# Substitutions in a minibinder against a haloacid dehalogenase

The target is a haloacid dehalogenase from unclassified Candidatus Micrarchaeota.

Target sequence: MNLEKIIDEITKELEAREKRQDFMLQKTRLIVRDCARAIKFLHANDFKQAKELAKKLDAQVKELRENDESFENIAFTAYQEYAEAKALLALLEKANVPDYKQLGIPWLPYLSGLADCVGELRRALQLALREGKREDAEYYFKKMNELYDELMVLKFASSLVGALKRKQDVLRSQVEQARSEMLRH

Starting binder sequence: NREEDILLDRAAALLKDLEEFQALQRYDLDNDEAFFEAESTFNQLLDVREEVRAHEDLEQDDKEDFEEKFEELEAIFKEVAATFEEEDRRRGQ

The two are predicted to dock like this:
Amino acid sequence: MNLEKIIDEITKELEAREKRQDFMLQKTRLIVRDCARAIKFLHANDFKQAKELAKKLDAQVKELRENDESFENIAFTAYQEYAEAKALLALLEKANVPDYKQLGIPWLPYLSGLADCVGELRRALQLALREGKREDAEYYFKKMNELYDELMVLKFASSLVGALKRKQDVLRSQVEQARSEMLRH
Amino acid sequence: NREEDILLDRAAALLKDLEEFQALQRYDLDNDEAFFEAESTFNQLLDVREEVRAHEDLEQDDKEDFEEKFEELEAIFKEVAATFEEEDRRRGQ
């Protein structure tokens, strides 16, 4: 009898947690999708549509952040992709990259997103070289090296920084491949 | 819904993993571990691709977004696989 009442109370709490989890999963998916589309617009030089998505994303990420207690692992990917998209937008406009406090997200997914952004900068570099815009490619390569140098200062075990360690290894690959691409043009 | 969200989240994670393993392998052509991780990830993506194609409730835009990214990484994987097989044959001689 006492156990039945306790189970009913636990059931109601689990039902509430399930609703929050569903919200977090759905919102994260939409943010990730919109980030991917914003990056696609940026590479297509459609800054108008990329900026419109970025404004929508700002509101979506703020809402996600307000609800992410106990669901930080679910939200991590949304914050990471958001950081990547916002950093790329700033870099392609030759503006200052916002920090994690300005973006309103945790610093670990922010760092992971910056690391991923180096790969997107390399794609922008490749497109610029193909179009004969060598000055733009040189700017992107300079920014890739700057991000690489700063991110490689963080030498910590995967137990502290998770997937960032593998992303640091990828950074070296991206910079070396971009260097080779710049030399061949 | 929840099933759609889980499938698309898994798809996105596998695409990201494949891209990263390919980048590591292309940087270091002797990195057998990175290639085998890419191959394992690519095979899982083949299964996910069929689930995405067959899913009755996924929006067409979500299906198209997945297919576009998958085709990009598939082209790279086939190039990497051919390069890896050529290098492996050369070392065996």

Every structure here is predicted, and every effect comes from comparing computed assessments of the interface, so nothing has been measured.

## Round 1: A23P/D65L

What does A23P/D65L do to the starting design? In the binder's first helix, A23 forms a backbone hydrogen bond with target S173, and in its third helix, D65 forms a salt bridge with target R37.

The pair is predicted to be deleterious, so the start remains the running best. The variant has no reliable placement on the target. Proline may distort the helix and leucine cannot pair with arginine's charge, so either could be responsible.

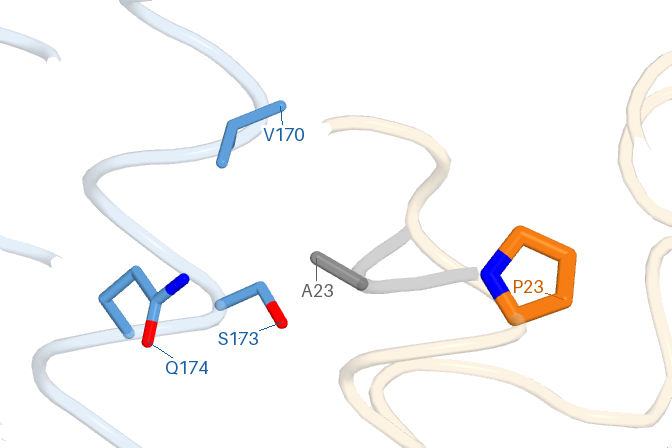
A23P is overlaid on the earlier pose near target V170, S173 and Q174, with the old side chain gray, the new one orange and target residues blue. Throughout, dashed lines are the polar contacts of just the one model drawn; a bond that most other predictions lack is treated as absent in the text.

## Round 2: D5E/L24V

How does the binder respond to D5E/L24V in its first helix? D5 lies against target L25, Q26 and R29, hydrogen bonding to the Q26 backbone and pairing with the charge of R29. Binder L24 rests on target D169 and V170.

These substitutions are expected to hurt. The binding arrangement becomes uncertain although both keep their chemical class, which suggests that side-chain length or shape matters at one or both sites.

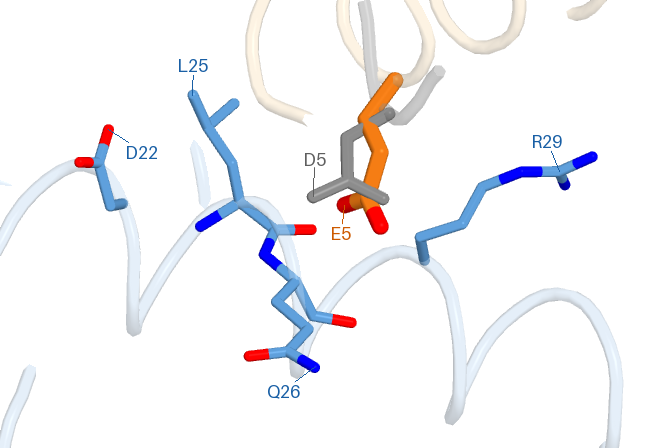
D5E is shown with target D22, L25, Q26 and R29.

## Round 3: L8D/E68W

What follows from L8D/E68W? L8, in the binder's first helix, leans on target R29, while E68, in the third, makes a salt bridge with target K40.

The predicted effect is deleterious, and no dependable complex emerges. Aspartate might attract the arginine, but it probably cannot replace leucine's nonpolar packing, and tryptophan gives up the charge that complements the lysine.

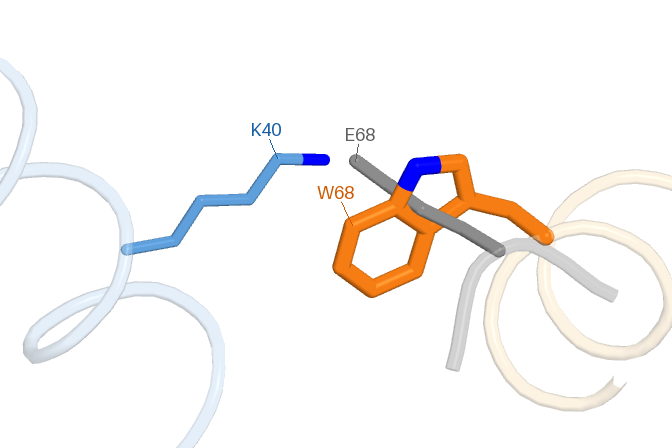
E68W is superimposed on the earlier pose beside target K40.

## Round 4: D62W/D65E

How does D62W/D65E affect the binder's third helix? D62 forms salt bridges with target R29 and R33, and D65 with target R37.

This combination is expected to hurt, leaving the binder's position unresolved. Putting a bulky, uncharged ring where an acid faces arginines is a plausible cause, though the longer acid at position 65 may contribute.

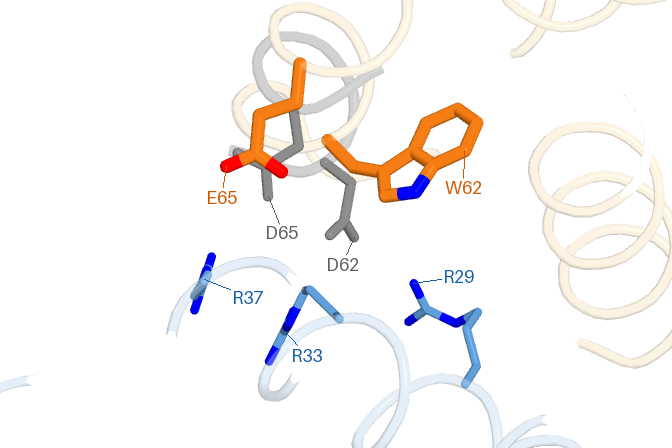
D62W and D65E appear with target R29, R33 and R37.

## Round 5: D17E/D65Y

What happens with D17E/D65Y? Binder D17, in the first helix, pairs with target R166, and binder D65, in the third, with target R37.

Together they are predicted to be deleterious. There is no trustworthy pose from which to read new contacts. Tyrosine removes a negative charge and glutamate shifts one outward, so either arginine pairing could suffer.

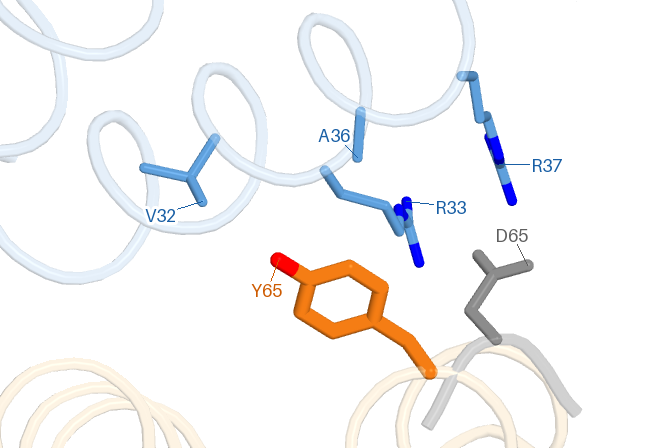
D65Y is drawn among target V32, R33, A36 and R37.

## Round 6: D5Q/D17W

Where does D5Q/D17W leave the design? Both sites are in the binder's first helix, where D5 touches target L25 and Q26 and bridges to R29, and D17 bridges to target R166.

The change is expected to hurt, and the binder is no longer placed with confidence. Neither replacement is charged, so lost attraction to the target's arginines is a reasonable guess, as is crowding by tryptophan.

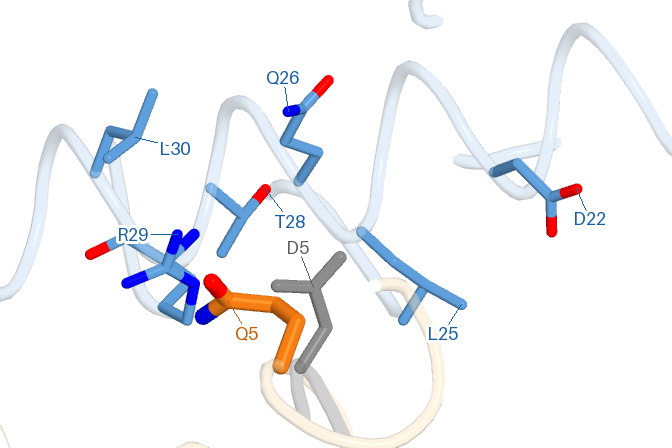
D5Q is laid over the earlier pose near target L25, Q26, T28 and R29.

## Round 7: R2S/Y27T

What comes of R2S/Y27T, at opposite ends of the binder's first helix? R2 forms salt bridges with target E18 and D22, while Y27 lies across target R172, S173 and E176.

A deleterious effect is predicted, with no clear bound arrangement. Serine lacks arginine's reach and charge, and threonine lacks tyrosine's broad ring, so the helix may lose its hold at either end.

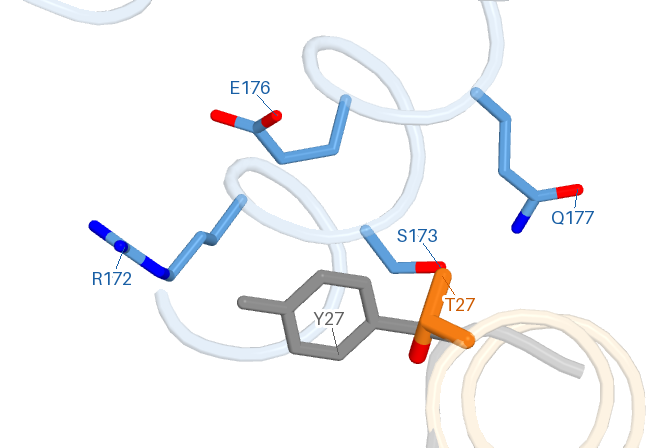
Y27T is overlaid on the earlier pose with target R172, S173, E176 and Q177.

## Round 8: K16D/D61H

How does K16D/D61H fare? K16, midway along the binder's first helix, pairs with the target acids E81, E84 and D116. D61, in the third helix, only grazes target R37.

It is expected to hurt, and the start is still the running best. The modelled complex is too uncertain to interpret. Repulsion between the new aspartate and the acidic cluster seems likely, although the histidine's share cannot be separated.

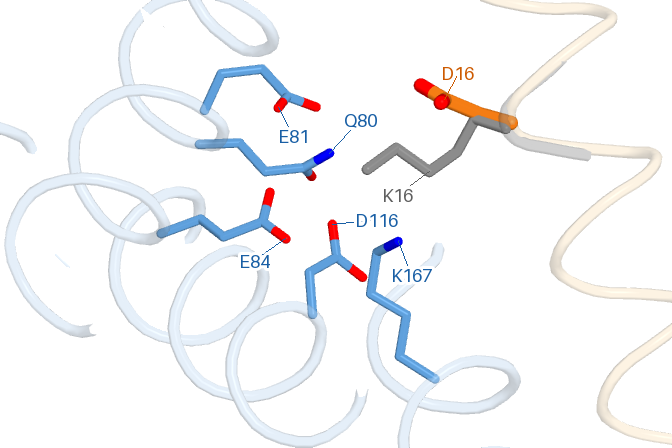
K16D is placed on the earlier pose among target Q80, E81, E84, D116 and K167.

## Round 9: D62N/E72N

What is the effect of D62N/E72N in the binder's third helix? D62 pairs with target R29 and R33, and E72 makes only marginal contact with target R123.

The pair is predicted to be deleterious and yields no convincing pose. Asparagine is close to aspartate in size, which hints that charge matters at position 62, but the acid at 72 is lost too.

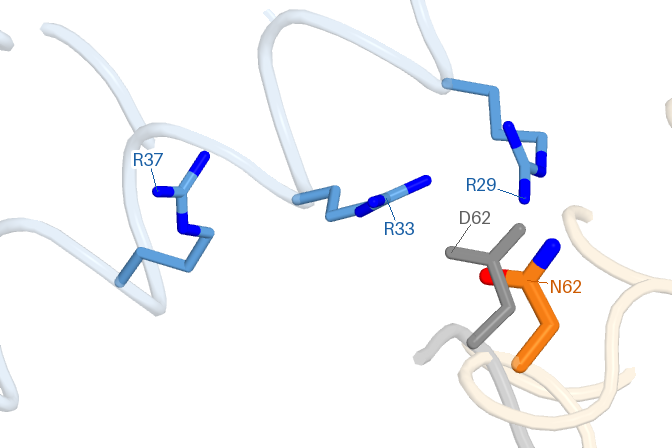
D62N is shown beside target R29, R33 and R37.

## Round 10: A23V/D61E

What does A23V/D61E change? Binder A23, in the first helix, has its backbone hydrogen bond to target S173, and binder D61, in the third, scarcely reaches target R37.

This pair is predicted to be beneficial and becomes the running best. V23 keeps the hydrogen bond, adds a backbone hydrogen bond to target Q177 and nestles against target V170 and Q174. E61 lies along target R37 and forms a salt bridge with it. Each slightly larger side chain appears to close a gap, though this round cannot divide the credit.

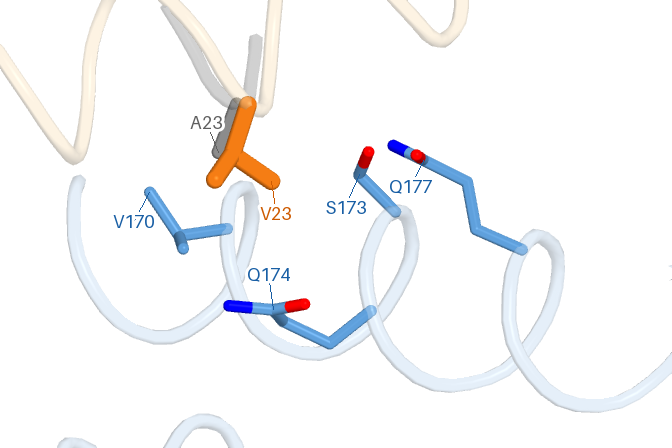
A23V appears with target V170, S173, Q174 and Q177.

## Round 11: R2H/E61Y

How does R2H/E61Y compare with the new running best? Binder R2 now contacts target E18, D22 and L25, with salt bridges to the acids, and binder E61 pairs with target R37.

It is expected to hurt badly and is dropped. No reliable complex is modelled. Histidine is mostly uncharged at neutral pH and tyrosine is uncharged, so charge pairing is probably lost on both contacting helices at once.

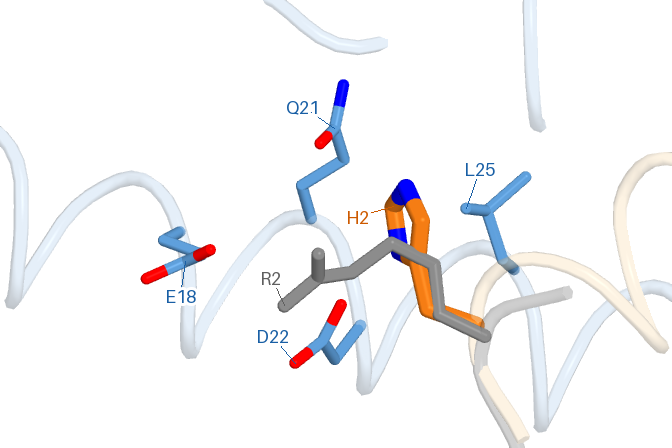
R2H is drawn with target E18, Q21, D22 and L25.

## Round 12: E19L/R26M

What about E19L/R26M, in the binder's first helix? E19 has no consistent contact with the target, and R26 just brushes target Q177.

The predicted effect is strongly deleterious, and the binder's placement becomes unreliable. The old contacts do not explain a loss this large.

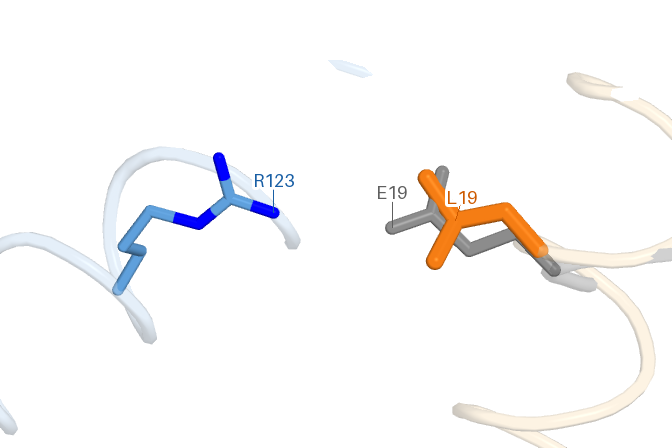
E19L is superimposed on the earlier pose near target R123.

## Round 13: E61Q

What does E61Q do alone? In the binder's third helix, E61 rests against target R37 and pairs with its charge.

The substitution is predicted to be roughly neutral, and the running best keeps E61. Q61 makes only slight contact with R37. That salt bridge therefore seems dispensable, which points indirectly to A23V as the larger contributor in round 10.

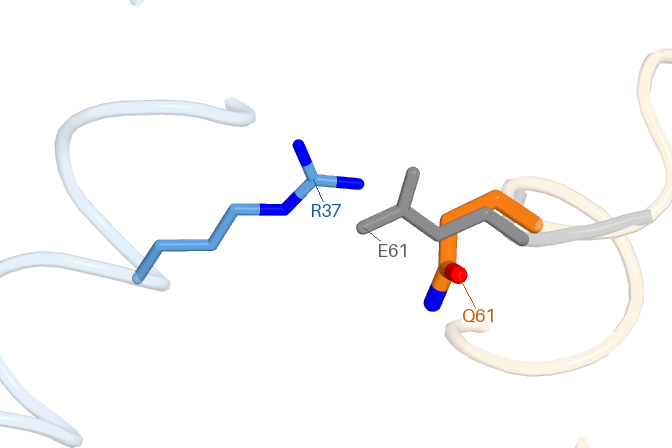
E61Q is shown next to target R37.

## Round 14: R26Q/L58V

How does the design respond to R26Q/L58V? Binder R26, in the first helix, lightly touches target Q177, while binder L58 sits in a loop with no lasting target contact.

The pair is expected to help, and both substitutions join the running best. Binder Q26 still only skims Q177, and V58 finds no steady partner. Elsewhere, binder E4 gains a salt bridge with target R29. A small shift in the binder's seating is possible, but contacts at the substituted sites do not account for the gain.

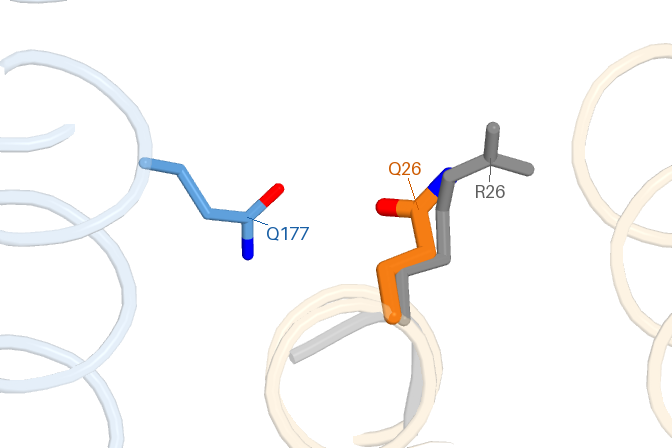
Binder R26Q appears beside target Q177.

## Round 15: D65Y

What happens when D65Y is made by itself? D65, in the binder's third helix, holds a salt bridge with target R37.

It is predicted to be strongly deleterious, so D65 stays. The variant has no dependable pose. With no second substitution involved, the loss belongs to this one, probably because tyrosine removes a complementary charge or crowds the target helix. It could also account for round 5.

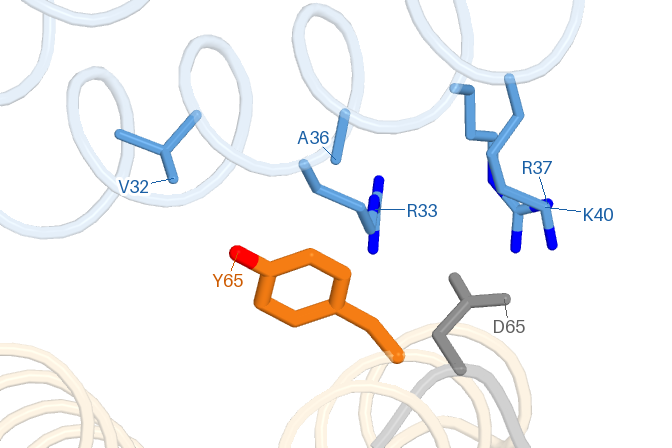
D65Y is shown with target V32, R33, A36, R37 and K40.

## Round 16: D9L

What follows from D9L? D9, in the binder's first helix, makes only glancing contact with target L25 and R29.

This substitution is expected to help greatly and enters the running best. L9 fits against target T28, R29 and V32. Leucine probably covers nonpolar surface there, including the arginine's hydrocarbon stem, that aspartate suits poorly, and it also favors a helix. The gain comes even though binder K16 now sits near the like charge of target K167.

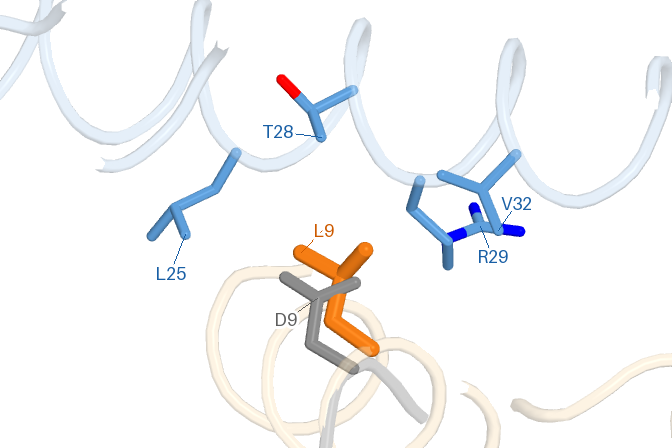
D9L is drawn among target L25, T28, R29 and V32.

## Round 17: I6M/E61Q

Where does I6M/E61Q leave the binder? I6, in its first helix, rests on target L25, and E61, in its third, lies against target R37 in a salt bridge.

The predicted effect is about neutral, so neither substitution is kept. M6 still covers L25, while Q61 again hardly meets R37. Together with round 13, this suggests that either nonpolar side chain serves at position 6.

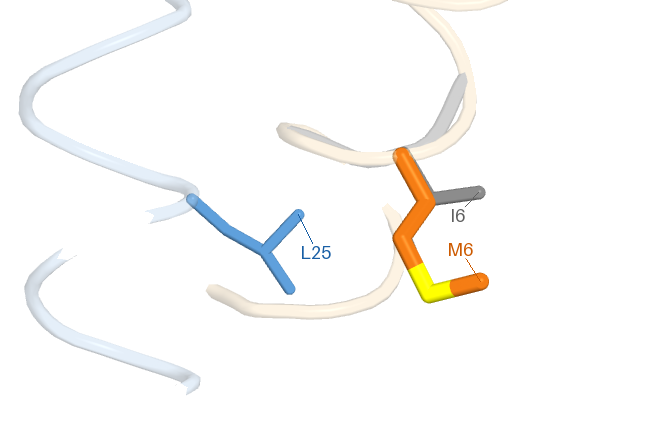
I6M is shown against target L25.

## The design with D9L/A23V/R26Q/L58V/D61E

Which design ranks highest overall? It is the running best from round 16, whose combined substitutions are predicted to be strongly beneficial relative to the start.

Final binder sequence: NREEDILLLRAAALLKDLEEFQVLQQYDLDNDEAFFEAESTFNQLLDVREEVRAHEDVEQEDKEDFEEKFEELEAIFKEVAATFEEEDRRRGQ

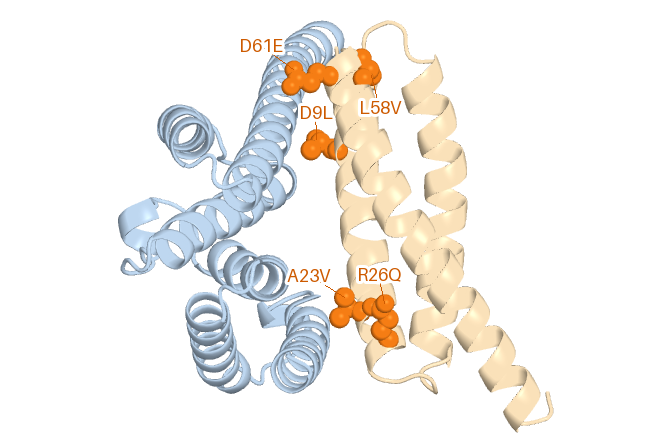
The whole final complex has the target in pale blue, the binder in pale orange and the side chains that differ from the start as orange spheres.

What does this target want from a binder? The predictions favor a long first helix with well-fitted nonpolar side chains. The clearest case is leucine at binder position 9, against target T28, R29 and V32. Nearby, isoleucine or methionine at position 6 covers target L25, and L8 rests on target R29. Farther along, binder F21, V23, L24 and Y27 cover the target helix from R166 to Q177.

Around this packing, the predictions favor complementary charges. Binder R2 faces target E18 and D22, and binder K16 faces target E81, E84 and D116. The binder acids E4 and D5 meet target R29, while D17 and E20 meet the target's R166 and K167 patch. On the third helix, binder D62, D65, E68 and E72 line up with target R29, R37, K40 and R123. Most evidence for these charges comes from paired substitutions or modelled contacts alone, and position 61 accepts glutamine about as well as glutamate.

The predictions argue most directly against tyrosine at binder position 65. Paired substitutions also caution against proline in the first helix, reversing the charge of K16, neutralizing R2 or D62, and shortening L24 or Y27. Even conservative or peripheral changes, such as D5E/L24V and E19L/R26M, are predicted to hurt, so neither similar chemistry nor sparse contact makes a substitution safe.